# Changing a minibinder against YhbH, step by step

The target was the bacterial sigma 54 modulation protein YhbH.

Target sequence: MDVHIEAKNVTLLPNWEEKINEEIAKIQRHFPDLIHHLRFELIGTKHHRLGYVEIHIVASVPGETIVVKRKGERVQLLLVECFDKLDRQIREYNRRRQGIIKSHEMHPVGSIKRIFREEGYGFLEGADGEEIYFQQSAVKTIPFKDLEVGDLVRYEGEQREKGPQAIWIKPAR

Starting binder sequence: MEPDRTETITIRQRNDPNGTTATATASVERDRDGRTRRRTAEATARGDSSAALAEAMRAAREALDRQ

Here is the predicted structure of the unmutated complex.
């Protein structure tokens, strides 16, 4: 993880620097290899009310950027609040990302092998090479008539007395 | 408006089988009388990732203050 810390029109006091180091270290322990780049800015300004500072944190993660932006009078308190918010947003990002990964990993991908359009059924080759029966009613998200041999599908199969059968199938893309 | 004084610390970390190496570059930039003056110092530290980062930052700041 690359880190950029910047203080504009304000001196970065040793106590504040120590707190920032502690929080960055915590993030690296809790979320290893997640953040590519972390930018932290502490901004003092003469154009706002006296005693106000602003903190911007930008975290670059796979596929998006997480931004935390807060204003306040007490820098130490503001540091705690900003890093707490950042932690919550990283955890929320992880939940969204893990939900997408789990959805793809829980259901195998197969390919359509045969279609009997008039009879309303077909067969797919499952992830382990087994032939899996499906009825027209199992086809989700697209019409049965739009399926073609060779299409990649996600499916949930179950073993039946007559062999494996797909409970549902849908396009893999 | 451009700020009168900017402090910057940039840290790059590299992992290898023996641990983490962190290199910190600390700088102070000041604008006075239409001139920009900058002081810069660099330090490197090794350890686990959190220890390497903290030590590199501390060492770079100390090196900057000695100039």
């Amino acid at each position: 993880m690359d880190v950029h810390i910047e203080a504009k029109n304000v001196t970065l006091l040793p106590n504040w620097e120590e707190k920032i180091n502690e929080e960055i270290a915590k993030i690296q322990r809790h979320f290893p290899d997640l953040i590519h780049h972390l930018r932290f800015e502490l901004i003092g300004t003469k154009h706002h009310r006296l005693g106000y500072v602003e903190i911007h944190i930008v975290a670059s993660v796979p596929g998006e950027t997480i931004v935390v932006k807060r204003k306040g009078e007490r820098v130490q308190l503001l540091l705690v609040e900003c890093f707490d918010k950042l932690d919550r947003q990283i955890r929320e990002y992880n939940r969204r990302r893990q939900g997408i990964i789990k959805s793809h990993e829980m259901h195998p991908v197969g390919s359509i092998k045969r279609i009997f359009r008039e009879e309303g059924y077909g067969f797919l080759e499952g992830a382990d090479g087994e032939e899996i029966y499906f009825q027209q009613s199992a086809v989700k998200t697209i019409p049965f008539k739009d399926l073609e041999v060779g299409d990649l599908v996600r499916y949930e199969g179950e073993q039946r007395e007559k062999g494996p059968q797909a409970i549902w199938i849908k396009p893999a893309r | 408006m451009e700020p009168d004084r900017t402090e910057t610390i940039t840290i790059r970390q590299r992992n290898d089988p023996n641990g983490t190496t962190a290199t910190a570059t600390a700088s102070v930039e000041r604008d006075r009388d239409g001139r920009t003056r900058r002081r810069t110092a660099e330090a490197t530290a090794r350890g686990d990732s959190s220890a390497a980062l903290a030590e590199a930052m501390r060492a770079a700041r100390e090196a900057l203050d000695r100039q």

All structures were computer models, and all binding effects were predicted from them rather than measured.

## Step 1: Thr6Val and Glu7Tyr

With Thr6Val and Glu7Tyr, predicted engagement with the target faded sharply. In the binder's first strand, Thr6 had rested against target Glu6, while Glu7 paired backbones with target Ala7 and hydrogen-bonded to the backbone of target Leu12. The variant could not be placed reliably, and neither change could be blamed alone. The starting design remained the current lead.

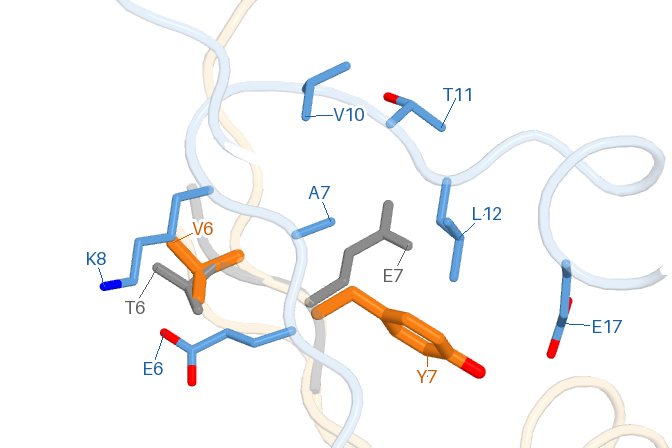
Thr6Val and Glu7Tyr overlaid on the earlier pose near target Glu6, Ala7 and Leu12, with old side chains gray, new ones orange and target residues blue. The close-ups each come from a single predicted structure, whose polar contacts are dashed; a bond that most other predictions lack is treated as absent in the text.

## Step 2: Gln13Pro

When Gln13Pro was introduced, predicted binding stayed about the same. Gln13, in the same strand, had hydrogen-bonded to target Gln28 and the backbone of target Met1. Proline instead lay against target Met1 and Asp2, perhaps an even trade of polar bonds for packing. The change was not kept.

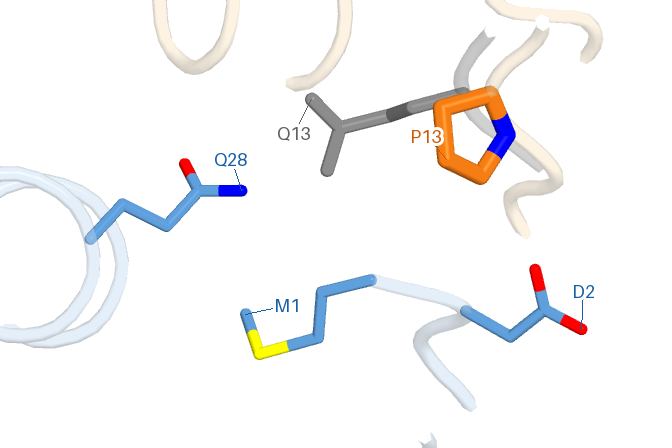
Gln13Pro beside target Met1, Asp2 and Gln28.

## Step 3: Arg5Ile

Arg5Ile made the binder far less sticky in the prediction. Early in the first strand, Arg5 had made backbone hydrogen bonds with target Asn9 and also bonded to target Thr11. Isoleucine's side chain cannot hydrogen-bond, which may have mattered, but the variant yielded no dependable pose and was set aside.

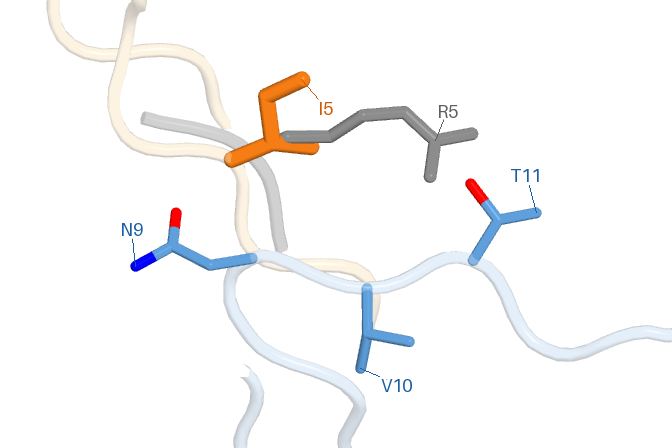
Arg5Ile beside target Asn9, Val10 and Thr11.

## Step 4: Arg5Thr

The binder bearing Arg5Thr was predicted to engage much less tightly than the current lead. Its placement was again uncertain, and it was dropped. Threonine is polar and suits strands, but may have been too short to replace arginine's bond to target Thr11.

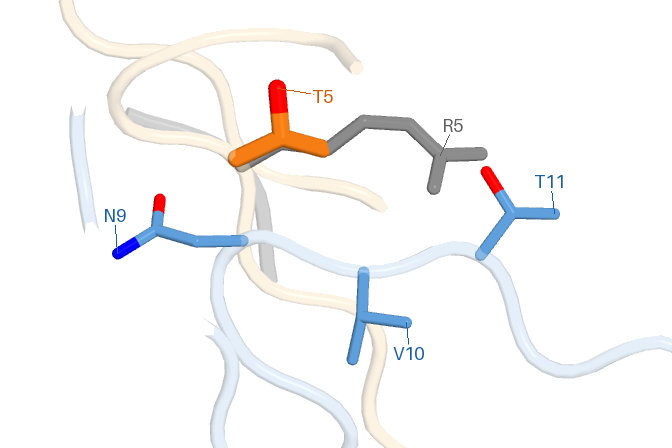
Arg5Thr beside target Asn9, Val10 and Thr11.

## Step 5: Arg61Ala

The Arg61Ala variant's computed engagement fell steeply. Arg61, on the binder's helix, had only grazed target Leu12 and Glu17, and the alanine variant had no trustworthy pose. Such light contacts did not explain the loss, although attraction to the acidic Glu17 may have contributed. Arginine stayed.

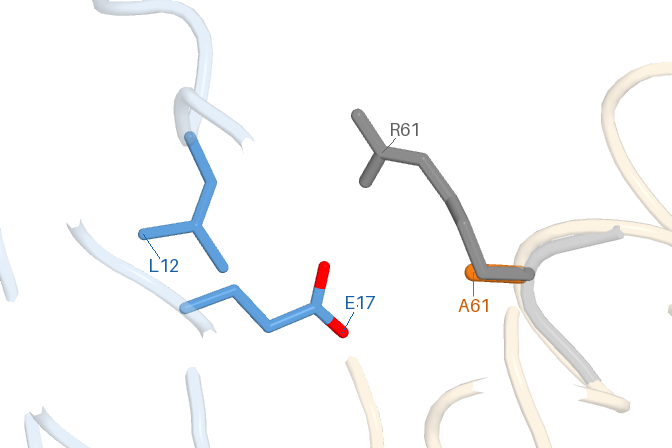
Arg61Ala overlaid on the earlier pose near target Leu12 and Glu17.

## Step 6: Glu7Thr

Once Glu7Thr was introduced, predicted binding improved. Threonine kept the backbone pairing with target Ala7 but gave up glutamate's bond to target Leu12. Elsewhere, binder Glu2 gained backbone pairing with target Asn9 and packing against Val10, binder Gln13 gained a backbone bond to target Asp2, and binder Arg5 lost part of its bonding to Asn9. Threonine's preference for strands may have helped the chains align. This variant became the current lead.

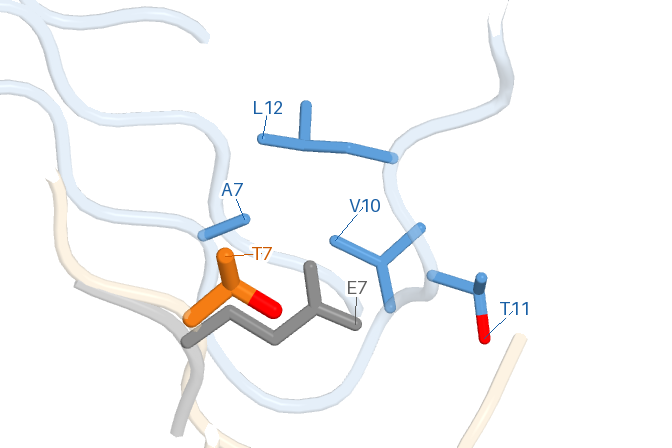
Glu7Thr beside target Ala7, Val10, Thr11 and Leu12.

## Step 7: Thr10Asp and Gln13Pro

Together, Thr10Asp and Gln13Pro rendered the modelled binder stickier. Strand residue Thr10 by then only brushed target Val3 and His4, whereas aspartate packed against His4 and hydrogen-bonded to it, a natural pairing of carboxylate and imidazole. Pro13 again exchanged hydrogen bonds for contact with target Met1 and Asp2, and binder Leu53 settled against target Gln28. Proline's earlier neutrality pointed toward aspartate as the cause, but the background had changed, so the credit remained shared. Both were carried forward.

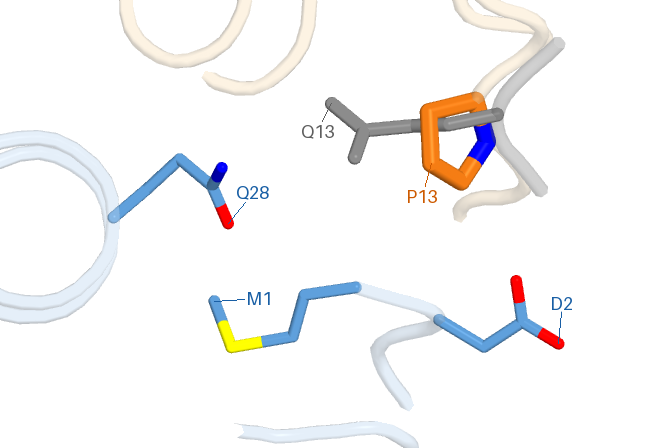
Gln13Pro with target Met1, Asp2 and Gln28.

## Step 8: Ser50Pro

The binder bearing Ser50Pro was expected to hold less tightly than the current lead. Ser50, in the helix, had touched target Ala25, Gln28 and Arg29; proline lost Arg29. Binder Ser49 and Leu53 also lost contact with Gln28, although binder Ala54 reached target Asn21. Proline's rigid ring may have shifted the helix, and the change was discarded.

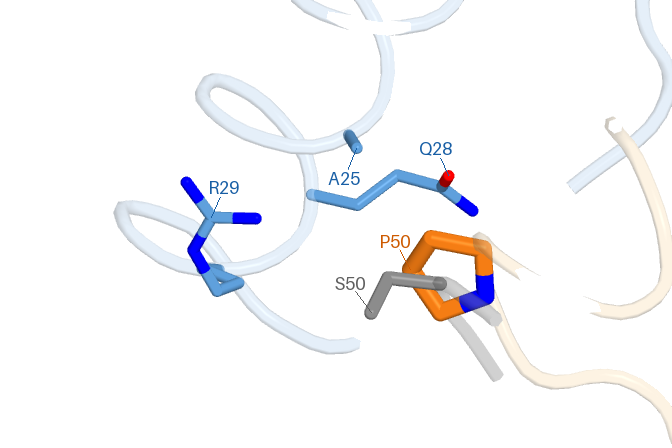
Ser50Pro beside target Ala25, Gln28 and Arg29.

## Step 9: Thr7Trp and Leu53Ile

With Thr7Trp and Leu53Ile, predicted engagement dropped greatly. Trp7 preserved the backbone pairing with target Ala7. On the helix, Leu53 had packed against target Val3 and Gln28, but isoleucine merely skimmed Gln28, and binder Ser49 and Ser50 lost that residue altogether. Either tryptophan's bulk or isoleucine's branching could have displaced the helix. Neither was kept.

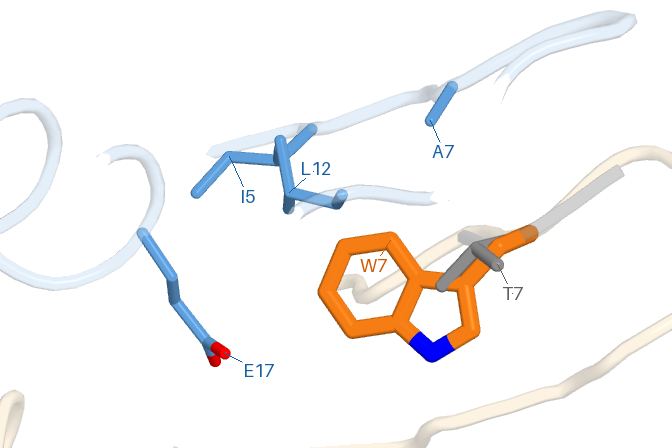
Thr7Trp beside target Ile5, Ala7, Leu12 and Glu17.

## Step 10: Arg61Gln

When Arg61Gln was introduced, computed binding weakened. In the current lead, Arg61 lay against target Glu17 and formed a salt bridge with it. Glutamine kept the packing but offered only a neutral hydrogen bond. Like the alanine result, this suggested that positive charge mattered here, and arginine was retained.

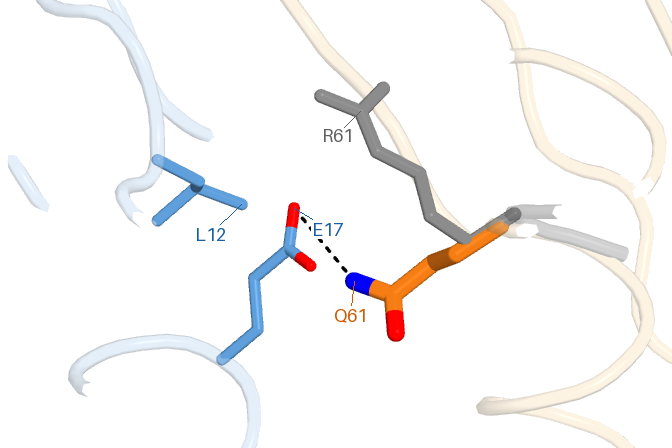
Arg61Gln beside target Leu12 and Glu17.

## Step 11: Ile11Phe

Ile11Phe left the binder much less sticky in the model. Both residues paired backbones with target Val3 and packed against it. With phenylalanine, however, binder Ser49 and Ser50 lost packing against target Gln28, and binder Met1 left target Gly44. The larger ring on the strand may have pushed the helix away. Isoleucine stayed.

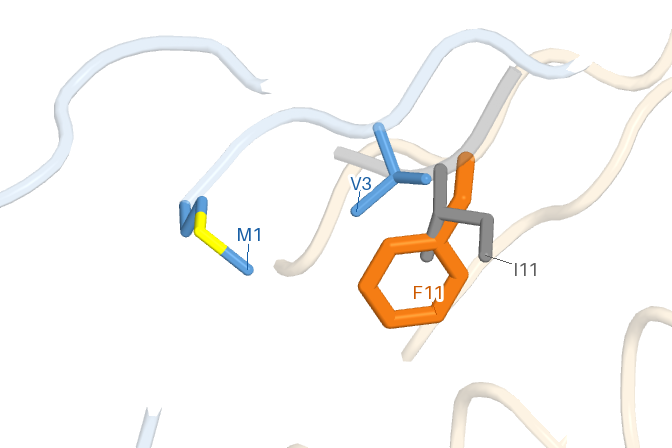
Ile11Phe beside target Met1 and Val3.

## Step 12: Thr8Val and Ser49Leu

The binder bearing Thr8Val and Ser49Leu was predicted to engage far less tightly than the current lead. On the strand, valine packed against target Glu6, which threonine had hardly reached. On the helix, leucine still touched target Gln28 but lacked serine's hydrogen bond, and binder Ser50 lost target Ala25, Gln28 and Arg29. Crowding by leucine was a plausible cause, though it was never tested alone. Both changes were dropped.

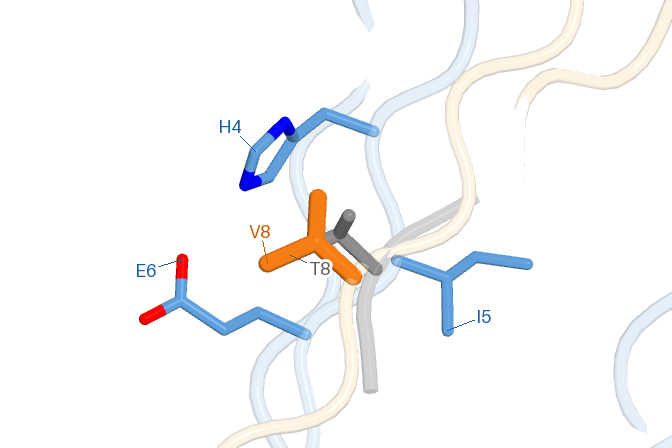
Thr8Val beside target His4, Ile5 and Glu6.

## Step 13: Glu2Pro and Ile9Phe

With Glu2Pro and Ile9Phe, predicted engagement held roughly steady. Phe9 kept the strand's backbone pairing with target Ile5 and added packing against Ile5 and Leu12. In the binder's opening loop, proline, which has no backbone NH, lost Glu2's pairing with target Asn9 and its contacts with Val10 and Thr11, only grazing target Lys46. These and other gains and losses may have cancelled, and the current lead was unchanged.

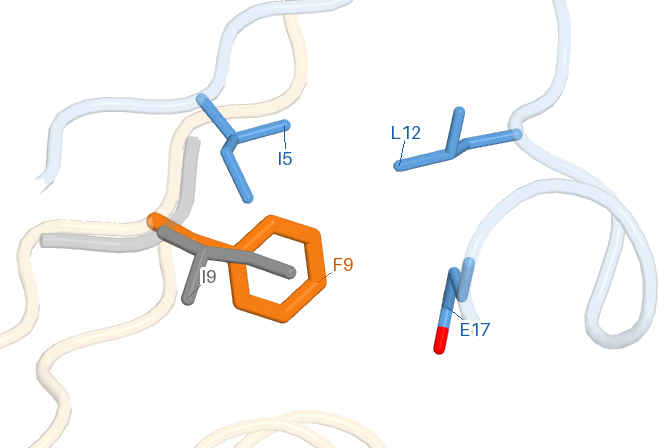
Ile9Phe beside target Ile5, Leu12 and Glu17.

## Step 14: Arg12Met

After Arg12Met was introduced, modelled binding was much the same. Methionine lay against target Asp2, which the strand's arginine had scarcely touched, while binder Leu53 lost its packing with target Gln28. A nonpolar contact with an acidic residue probably offered little, and the change was not adopted.

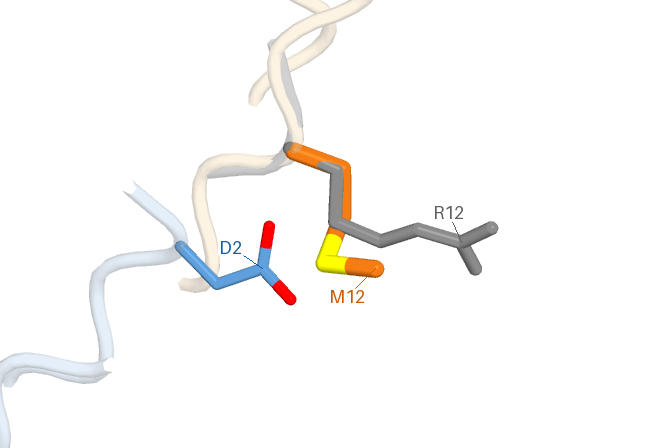
Arg12Met beside target Asp2.

## Step 15: Arg5Ile

Arg5Ile, made on the current lead, rendered the binder stickier in the prediction. Isoleucine kept the backbone pairing with target Asn9 and added packing against Asn9 and Val10. Binder Glu2 lost its contact with Val10, while binder Ile9 gained packing against target Ile5.

The same change had fared very poorly in step 3, when arginine still bonded to target Thr11. With that bond already gone and the strand altered, a branched hydrophobic residue probably had less to lose and more to add. It was carried forward.

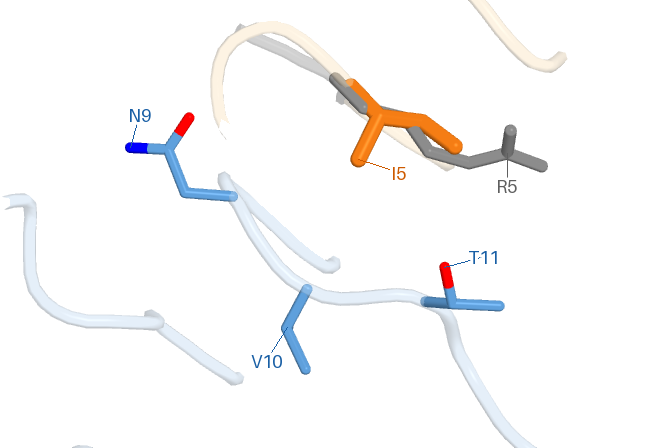
Arg5Ile with target Asn9, Val10 and Thr11.

## Step 16: Thr7Ile

The binder bearing Thr7Ile was computed to engage far less tightly than the current lead. Thr7 had paired backbones with target Ala7, but no reliable pose emerged for isoleucine, so contacts could not explain the result. Both residues favor strands, which suggested that threonine's smaller size or hydroxyl also mattered. Threonine stayed.

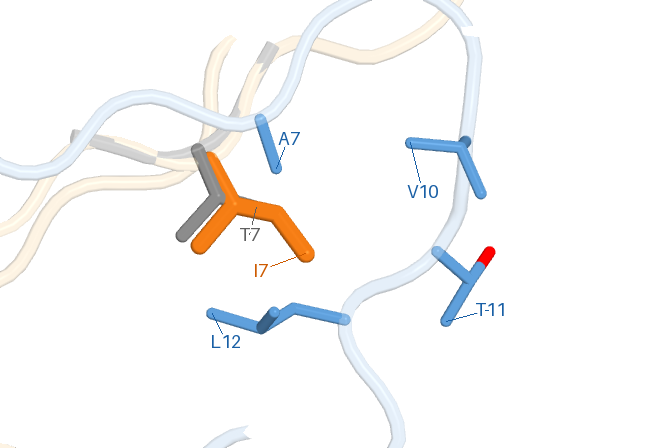
Thr7Ile overlaid on the earlier pose near target Ala7, Val10, Thr11 and Leu12.

## Step 17: Arg58Leu

The Arg58Leu variant's predicted engagement remained about level. Arg58, on the helix, had formed a salt bridge with target Glu18, whereas leucine made only glancing contact with target Asn21. That bridge apparently mattered less than the one from binder Arg61. The change was not kept.

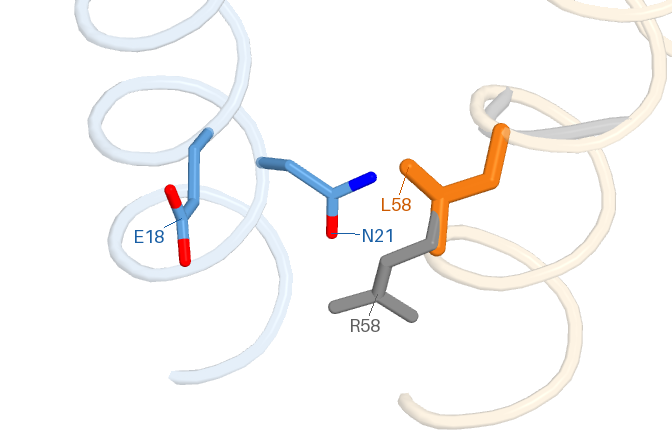
Arg58Leu beside target Glu18 and Asn21.

## Step 18: Ile11Trp

When Ile11Trp was introduced, predicted binding weakened severely. Ile11 had paired with and packed against target Val3, while the tryptophan variant could not be positioned with confidence. As with phenylalanine, an aromatic ring was probably too large for this strand position, and isoleucine was retained.

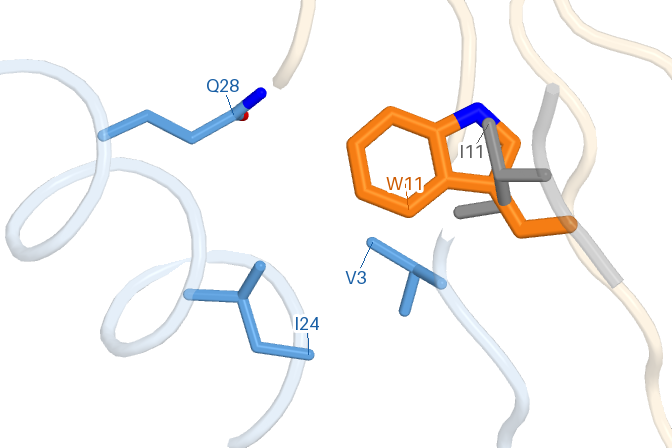
Ile11Trp beside target Val3, Ile24 and Gln28.

## The resulting design

The best design came from step 15 and carried Arg5Ile, Glu7Thr, Thr10Asp and Gln13Pro. Its predicted binding was far better than the starting design's, and its interface was modelled with confidence.

Final binder sequence: MEPDITTTIDIRPRNDPNGTTATATASVERDRDGRTRRRTAEATARGDSSAALAEAMRAAREALDRQ

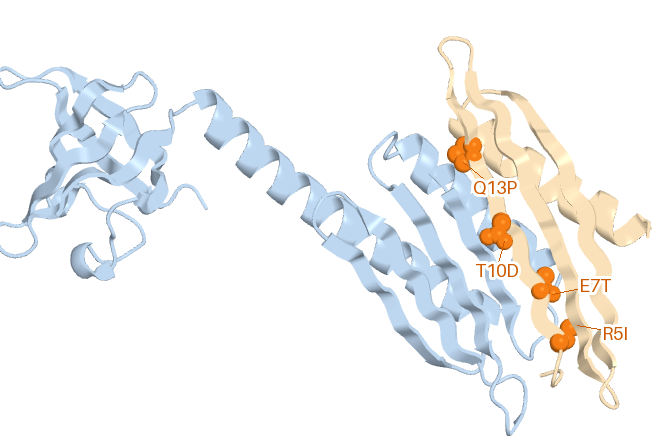
The whole final complex, with the target pale blue, the binder pale orange and side chains that differ from the start as orange spheres.

## What this target wants from a binder

The predictions favored a binder strand whose positions 5, 7, 9 and 11 paired backbones with target Asn9, Ala7, Ile5 and Val3. Beta-branched side chains suited this row: threonine at 7 and isoleucine at the others, though isoleucine at 5 helped only after other strand changes. Aspartate at 10, facing target His4, and proline at 13, against target Met1 and Asp2, were favored as a pair.

On the binder's helix, the models preferred small serines at 49 and 50 and leucine at 53 around target Gln28, along with a positive charge at 61 for target Glu17. Binder Met57 packed against target Ile5, Glu17 and Asn21 but was never varied. Positions 12 and 58 tolerated nonpolar replacements without benefit.

The predictions argued against aromatic rings at binder position 11, proline at 50 and neutral residues at 61. Larger hydrophobic residues at 7 also fared badly, although only isoleucine was tested alone. Several poor variants shared a loss of helix contact with target Gln28, so the predictions favored adding packing along the strand only where the helix stayed seated.